Client: My starting design is a nanobody against the ribonuclease VapC from a Spirochaetota bacterium. How does it sit on the target?

The target sequence: MAMKRGDIVFLDTNILLAATDAGRSVHHVAVGVFQDLPGEGVHLAVSGQVLREYLVVATRPVKNNGLGLALRDAIENIIEFRSRTIFLEENLDTSEGLVDLLSQTGTRGKRIHDMNIAATMISHRIRILMTFNPGDFTGIPVIEVRVPGGD

The starting nanobody: QVQLVESGGGSVQAGGSLRLSCAASGKTSDIVSMGWFRQAPGKEREGVAALRRRSGSTYYADSVKGRFTVSLDNAKNTVYLQMNSLKPEDTALYYCAAVDWPPRNPLGPSRYDYWGQGTQVTVSA

Computed backbone of the complex, before any changes:
Amino acid sequence: MAMKRGDIVFLDTNILLAATDAGRSVHHVAVGVFQDLPGEGVHLAVSGQVLREYLVVATRPVKNNGLGLALRDAIENIIEFRSRTIFLEENLDTSEGLVDLLSQTGTRGKRIHDMNIAATMISHRIRILMTFNPGDFTGIPVIEVRVPGGD
Amino acid sequence: QVQLVESGGGSVQAGGSLRLSCAASGKTSDIVSMGWFRQAPGKEREGVAALRRRSGSTYYADSVKGRFTVSLDNAKNTVYLQMNSLKPEDTALYYCAAVDWPPRNPLGPSRYDYWGQGTQVTVSA
């Protein structure tokens, strides 16, 4: 599943988490997303939602399944992520697209956050999502889901 | 790749000052953090001071806070360590290090991939 020069790939929050958590088995694969793909002409994208979700988990204590980072260091990581990515704003089209997507899928509860990522992508005409949890995005035909280091 | 060359080490009496320099060359645009580390005889290498290149944020070991200052000249790709009020316990081989990915702990030596050869600092009583 080769990326092409000029492709824009939206990064799910778990990519950012794995890239800054050396204890994860997929850590080096996630770092490779940031370090290798831009050299191949691939552009990386995130949204305010992804960066906010990163901050929540990165600063959560390890005992509560977070990264246990001091706030200062989590913010430094956000600075590095923003320098390496295109920032996609949520706008009215995103909000309207979310409602349409929820009506079509019947998604409820916490899974609505995943649908909002998809709605953000759709409103910016971004088709490729990179995530370690592809099952979270099944049933969204306009989104092509890619797993780093996999097929 | 990144090459690091330290300079500015030497001998000084307690209370004195030294300024270390570390010139970086190669793919320096990829560097996200640089730091100074030291190793005294019989001890493990420890972080002294570090900075985040993009934000300019600085980090210091408790033992050197208020006495040492780390800084970066981006135009020269050179990181400096100004060491004031030196003490005999500051005697060590000082290394410059760099990494091209954000370290979880900027003072943690295991997070750094590129290392200089070291410059000796000796502080006599």
């Amino acid at each position: 599943m080769a990326m092409k020069r000029g492709d824009i790939v939206f990064l799910d929050t778990n990519i950012l988490l794995a890239a800054t958590d050396a204890g994860r088995s997929v850590h080096h694969v996630a770092v490779g997303v940031f370090q290798d793909l831009p050299g191949e002409g691939v552009h990386l994208a995130v949204s305010g939602q992804v960066l906010r979700e990163y901050l929540v988990v990165a600063t959560r204590p390890v005992k509560n399944n977070g990264l246990g980072l001091a706030l200062r260091d989590a913010i430094e990581n956000i600075i590095e992520f923003r320098s390496r990515t295109i920032f996609l704003e949520e706008n009215l089209d995103t909000s309207e697209g979310l409602v349409d997507l929820l009506s079509q899928t019947g998604t409820r509860g916490k899974r609505i956050h995943d649908m909002n990522i998809a709605a953000t992508m759709i409103s910016h005409r971004i088709r490729i999502l990179m995530t370690f949890n592809p099952g979270d995005f099944t049933g969204i035909p306009v989104i092509e889901v890619r797993v780093p280091g996999g097929d | 790749q990144v090459q690091l060359v330290e300079s500015g080490g030497g001998s000084v009496q307690a209370g004195g000052s030294l300024r270390l320099s570390c010139a970086a060359s190669g793919k320096t645009s990829d560097i996200v953090s640089m730091g100074w580390f030291r190793q005294a005889p019989g001890k493990e290498r420890e972080g002294v001071a570090a900075l985040r290149r993009r934000s300019g944020s600085t980090y210091y070991a408790d033992s050197v806070k208020g006495r040492f200052t780390v800084s970066l000249d981006n135009a020269k790709n050179t990181v400096y360590l100004q060491m004031n009020s030196l003490k005999p316990e500051d005697t060590a081989l000082y290394y410059c290090a760099a990494v091209d990915w954000p370290p979880r702990n900027p003072l943690g030596p295991s997070r750094y991939d590129y290392w200089g050869q070291g410059t000796q600092v000796t502080v006599s009583a």

Consultant: It has no reliably predicted position there. All the structures and outcomes we discuss are computed, and none is measured. Numbering runs sequentially along each chain, without an antibody scheme. Substitutions are always in the binder, and each design is compared with the parent sequence, meaning the best so far.

Client: Would R54K+S55R+Y59H make the binder better?

Consultant: Probably not; it looks worse. These CDR2 substitutions exchange one positive side chain for another, add a further one and shrink an aromatic ring. Neither version settles into a dependable pose, so contacts cannot explain the decline.

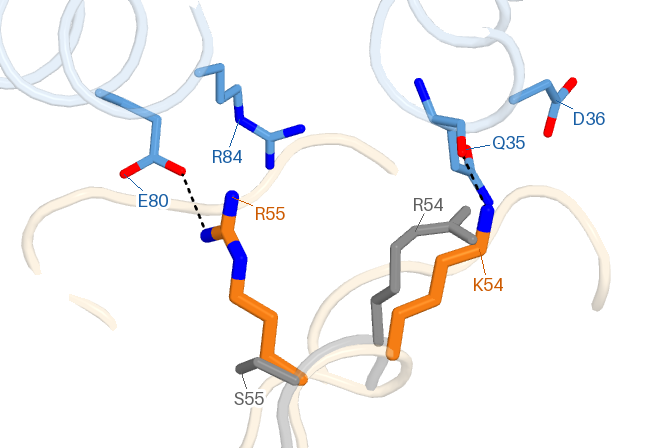
R54K and S55R near target Q35, D36, E80 and R84, with the old binder laid onto the new pose, old side chains gray, new ones orange and target residues blue. Dashes in these pictures mark polar contacts in a single prediction; the description keeps to bonds found in a majority of the models.

Client: Does S55W+Y59I+P102A leave the binder's affinity intact?

Consultant: No, predicted affinity drops. CDR2 becomes more hydrophobic and CDR3 loses a proline, but the placement is still too uncertain to suggest a cause. The starting sequence remains the parent.

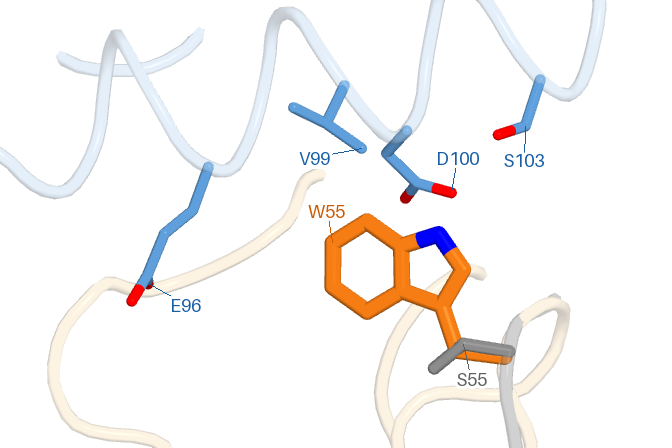
S55W near target E96, V99, D100 and S103, with the old binder laid onto the new pose.

Client: Is P106S+R111Y favourable or unfavourable for binding?

Consultant: Strongly favourable in the prediction, and it becomes the parent sequence. A credible pose appears, although these CDR3 residues contribute little directly: S106 only grazes the target's D73, and Y111 has no consistent partner. Removing a rigid proline may let the loop take a more suitable shape, but the contacts don't establish that or separate the two substitutions.

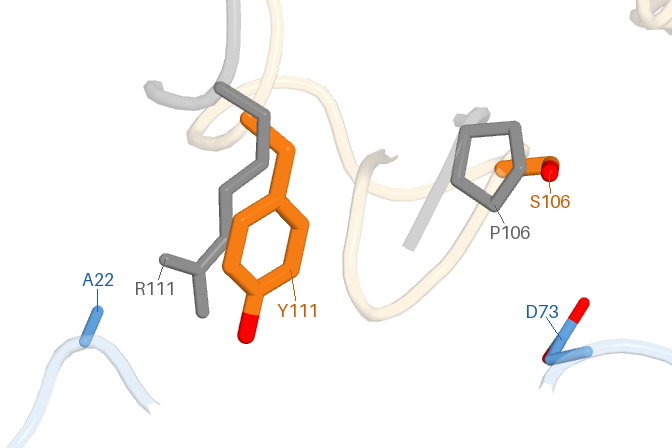
P106S and R111Y with target A22 and D73.

Client: Does the S57G+Y59S variant gain or lose affinity compared with the parent sequence?

Consultant: It loses a great deal of predicted affinity. In CDR2, S57 hydrogen-bonds to the target's E76, while Y59 rests against R72 and hydrogen-bonds to D73. Glycine merely brushes R72, and serine at 59 keeps no stable contact, presumably being too short. A new hydrogen bond from binder R52 to target N77 does not compensate.

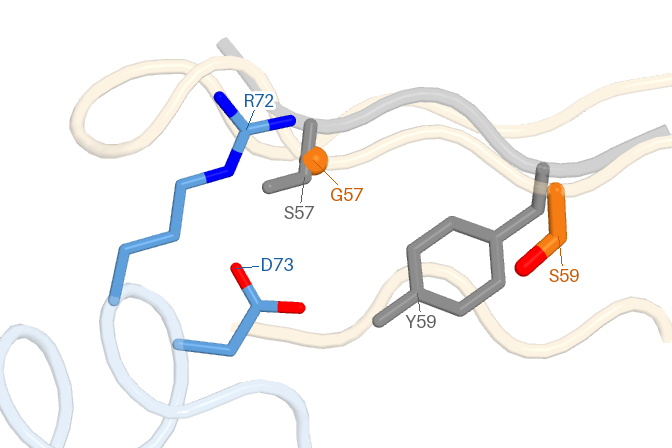
Y59S and S57G near target R72 and D73, with the old binder laid onto the new pose.

Client: Is binding lost with R52I+R104S?

Consultant: Yes, predicted binding declines sharply, and the pose becomes unreliable. In the parent, R52 of CDR2 lies against the target's E76, while R104 of CDR3 lies against L69 and hydrogen-bonds to the backbone of L67. Both replacements give up reach and positive charge, which probably matter beside this acidic stretch of the target.

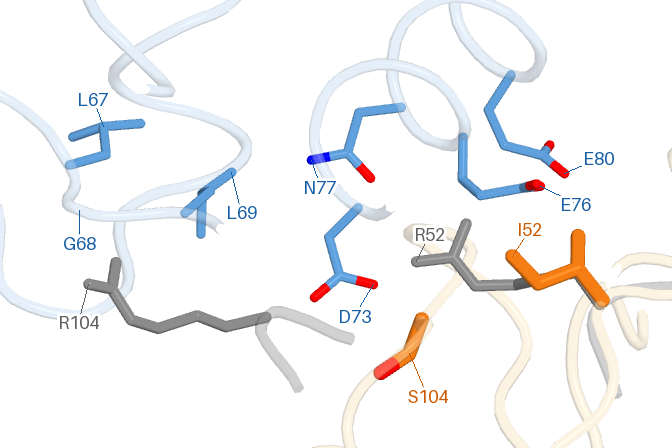
R104S and R52I laid onto the earlier design's pose, near target L67, L69, D73, E76 and E80.

Client: Say we engineered P102L+S106T into the binder. Gain, loss, or no real change?

Consultant: A predicted gain, so both are carried forward. In CDR3, P102 packs only against the target's E80, whereas leucine also reaches T20, N77 and F81, plausibly filling a partly hydrophobic patch. T106 turns serine's glancing touch on D73 into a hydrogen bond. Binder R52 also gains a salt bridge with D73 and a hydrogen bond to N77, though binder R54 now sits near the target's similarly charged R84. The credit belongs to the pair.

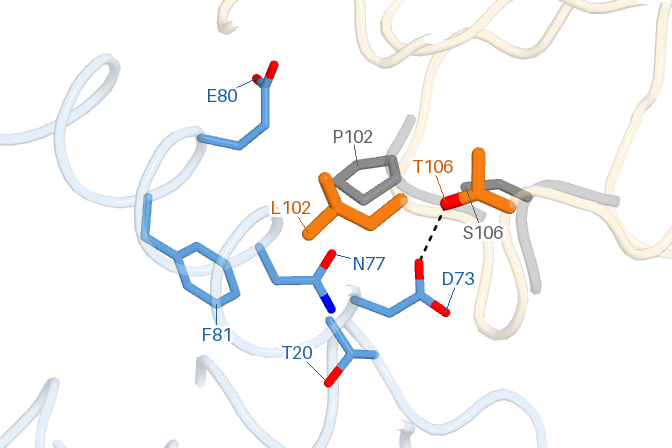
P102L and S106T with target T20, D73, N77, E80 and F81.

Client: Would T58M+P103L+Y111Q make the binder better?

Consultant: Probably, yes; it looks better and becomes the parent sequence. In CDR3, P103 hardly meets the target's N77, but L103 hydrogen-bonds to it through the backbone. Unlike proline, leucine has a backbone NH to donate, which may help. M58 in CDR2 keeps threonine's backbone bond to target R72, Q111 has no lasting contact, just like the tyrosine, and binder R52 loses its bond to N77. No substitution is tested alone, so the source of the gain is uncertain.

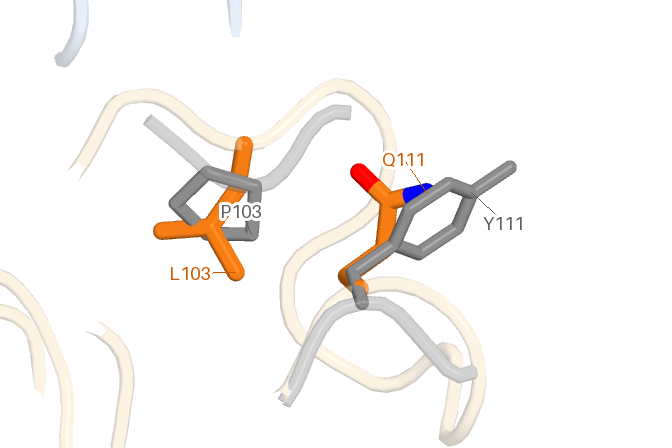
P103L and Y111Q, with no target residue near enough to draw.

Client: Does Y59L+L102I leave affinity intact?

Consultant: No, modelled affinity drops, so the parent stays. I102 keeps leucine's packing against the target's N77, E80 and F81, and also touches T20, which L102 no longer does in this parent. L59 still meets R72 but loses tyrosine's packing and hydrogen bond with D73. The missing hydroxyl is a likely cost, though isoleucine's different branching could contribute.

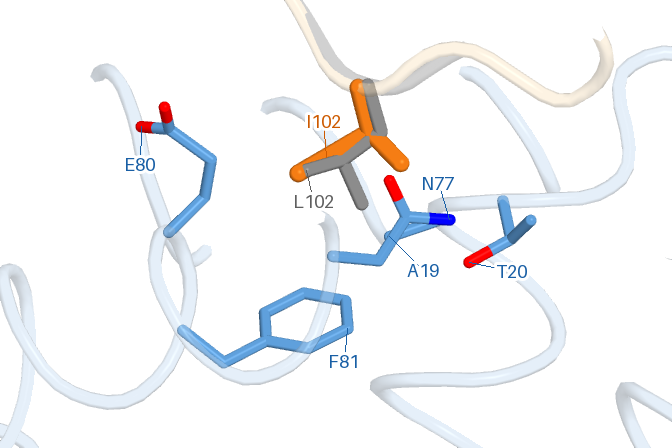
L102I with target A19, T20, N77, E80 and F81.

Client: Is L102E+L103H favourable or unfavourable?

Consultant: Highly unfavourable for predicted binding, with no trustworthy pose left. The parent's L102 packs against target N77, E80 and F81, and L103 makes the backbone bond to N77. Glutamate would put a negative charge beside E80 and the phenylalanine ring, a plausible mismatch. Histidine's share is unknown.

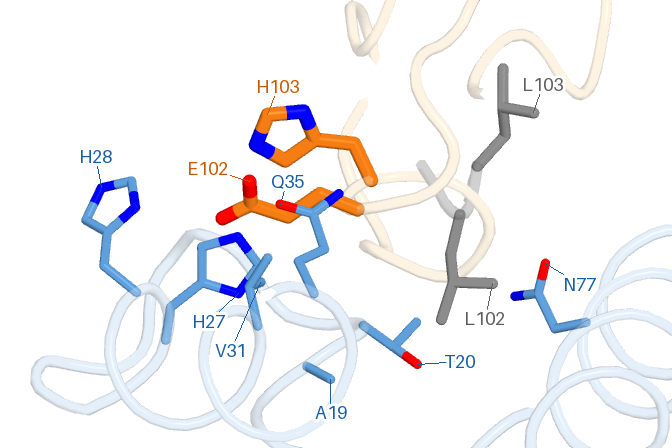
L102E and L103H laid onto the earlier design's pose, near target A19, T20, H27, V31 and N77.

Client: Does R54V+S57T gain or lose affinity against the parent sequence?

Consultant: It is expected to lose affinity. R54 in CDR2 packs against the target's I79 and S83, hydrogen-bonds to S83 and forms a salt bridge with E80. Valine keeps only the I79 contact. T57 bonds to and packs against E76, but lacks the bond that S57 now makes to R72. Binder S55 picks up I79 and R52 regains N77, yet the lost polar contacts seem to outweigh these and any relief of repulsion from target R84.

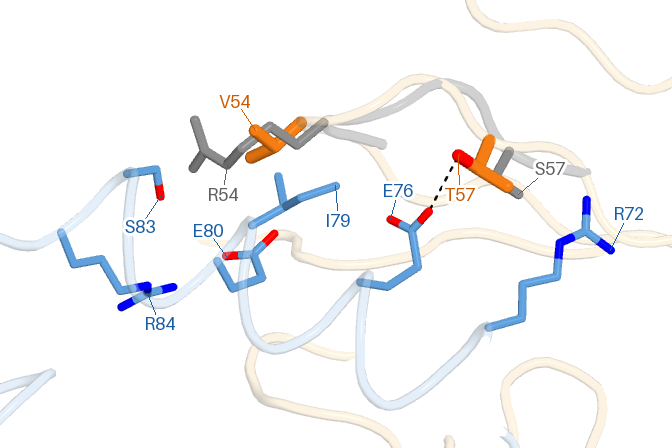
R54V and S57T with target R72, E76, I79, E80, S83 and R84.

Client: Is binding lost with S55F+T106E?

Consultant: Yes, computed binding falls steeply, and the placement becomes uncertain. The parent's S55 and T106 hydrogen-bond to the target's E76 and D73 respectively. Phenylalanine offers no hydroxyl, and glutamate would face another acid, so either could be responsible.

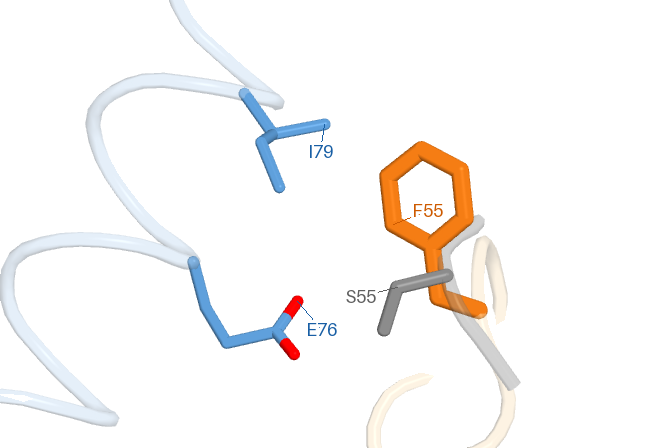
S55F with target E76 and I79.

Client: Suppose we introduce R52N+Y59W. Gain, loss, or no real change?

Consultant: A large predicted loss, with no dependable pose. Both parent residues hold the target's D73, R52 by a salt bridge and Y59 by a hydrogen bond, while packing against E76 and R72 respectively. Asparagine is shorter and neutral, and tryptophan is bulkier and has no hydroxyl, so that shared grip probably fails.

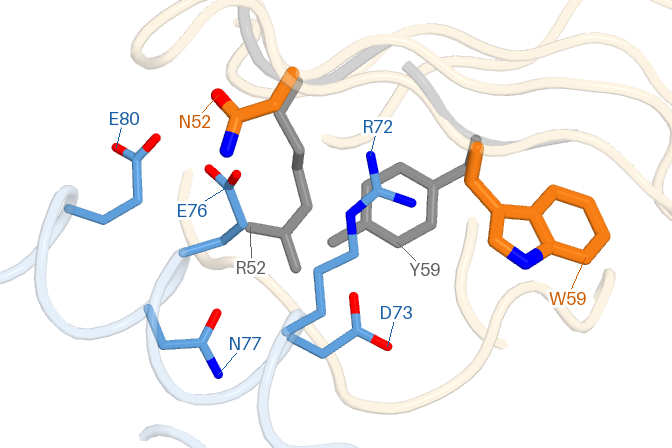
Y59W and R52N laid onto the earlier design's pose, near target R72, D73, E76, N77 and E80.

Client: Would R52L+Y59E+L102Y make the binder better?

Consultant: Probably not; it looks far worse and has no convincing placement. Leucine cannot form R52's salt bridge with the target's D73, and glutamate replaces Y59's hydrogen-bond donor with a charge likely to repel that same aspartate. Tyrosine may also crowd L102's place beside N77, E80 and F81, but these effects cannot be separated.

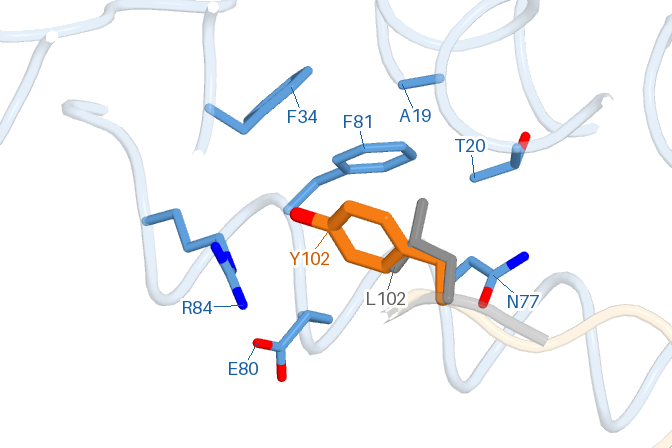
L102Y with target A19, T20, F34, N77, E80, F81 and R84.

Client: Does S57A+L102N leave affinity intact?

Consultant: No, predicted affinity drops greatly. A57 touches the target's E76 but cannot make serine's hydrogen bonds to it and R72. N102 is about leucine's size yet keeps none of its packing, suggesting that the patch by target F81 prefers a nonpolar side chain. Binder R52's bond to N77 returns, again without rescuing the design.

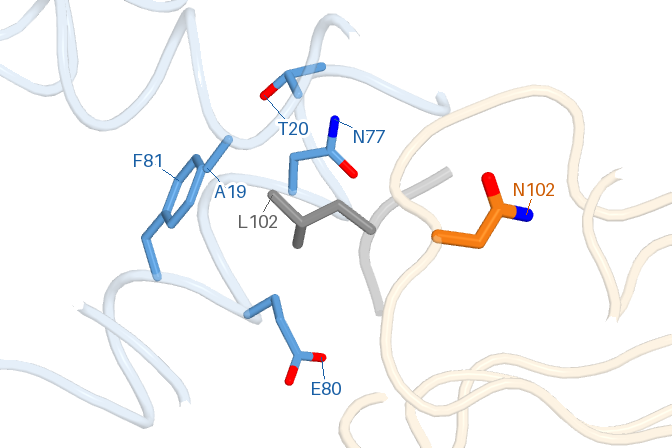
L102N with target A19, T20, N77, E80 and F81.

Client: Is D100V+W101F favourable or unfavourable?

Consultant: Very unfavourable, by prediction. In CDR3, D100 makes a backbone hydrogen bond to the target's Q35, whereas valine only skims Q35 and R84. W101 packs against V31, F34, Q35 and R84 and hydrogen-bonds to the backbone of A19. Phenylalanine keeps much of the packing and touches A19, but has no ring NH for that bond, and it loses Q35. Binder L102 shifts from E80 toward A19 and T20, R104 gains T20, and S57 loses its bond to R72. The pair seems to unseat the loop.

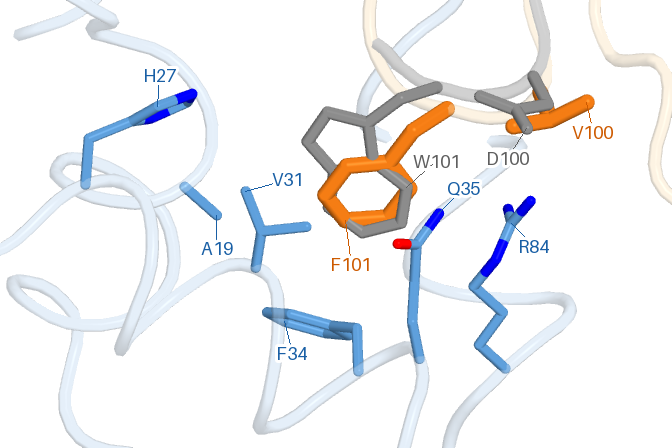
W101F and D100V with target A19, H27, V31, F34, Q35 and R84.

Client: Which design comes out best overall?

Consultant: The one carrying T58M+P102L+P103L+P106T+R111Q. It is predicted to bind far better than the starting design, with a confidently modelled interface.

Its sequence: QVQLVESGGGSVQAGGSLRLSCAASGKTSDIVSMGWFRQAPGKEREGVAALRRRSGSMYYADSVKGRFTVSLDNAKNTVYLQMNSLKPEDTALYYCAAVDWLLRNTLGPSQYDYWGQGTQVTVSA

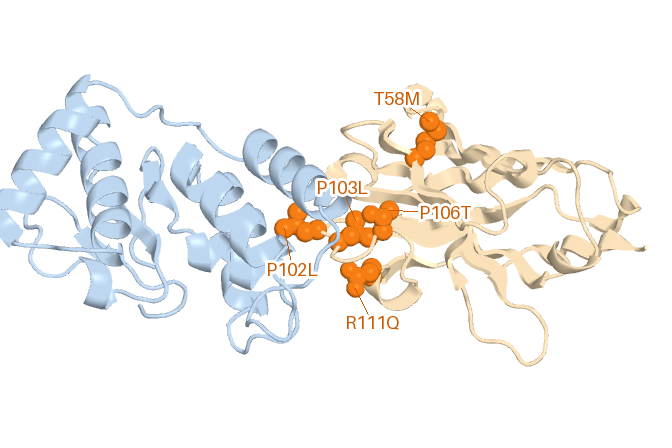
The final complex, with the target pale blue, the binder pale orange and side chains that differ from the start as orange spheres.

Client: What does this target want from a binder?

Consultant: The predictions favor positive charges and hydrogen-bond donors along the target's helix from R72 to R84. In the binder, that means R52, Y59 and T106 around D73, small hydroxyl side chains at 55 and 57 for E76, and R54 for E80 and S83. Binder R104 reaches a further acid, D21, as well as the loop at L67 and L69.

They also favor hydrophobic packing from CDR3: tryptophan at 101 against the target's V31 and F34, with its bond to A19, and leucine at 102 beside F81. Binder residues 58, 100 and 103 add backbone hydrogen bonds, and V32 of CDR1 rests against target E80.

They weigh against restoring prolines at binder positions 102, 103 and 106, placing acids at 59, 102 or 106, making 102 polar, and stripping the interface arginines or hydroxyls. Every design changes several residues together, so each preference for a single position remains an inference.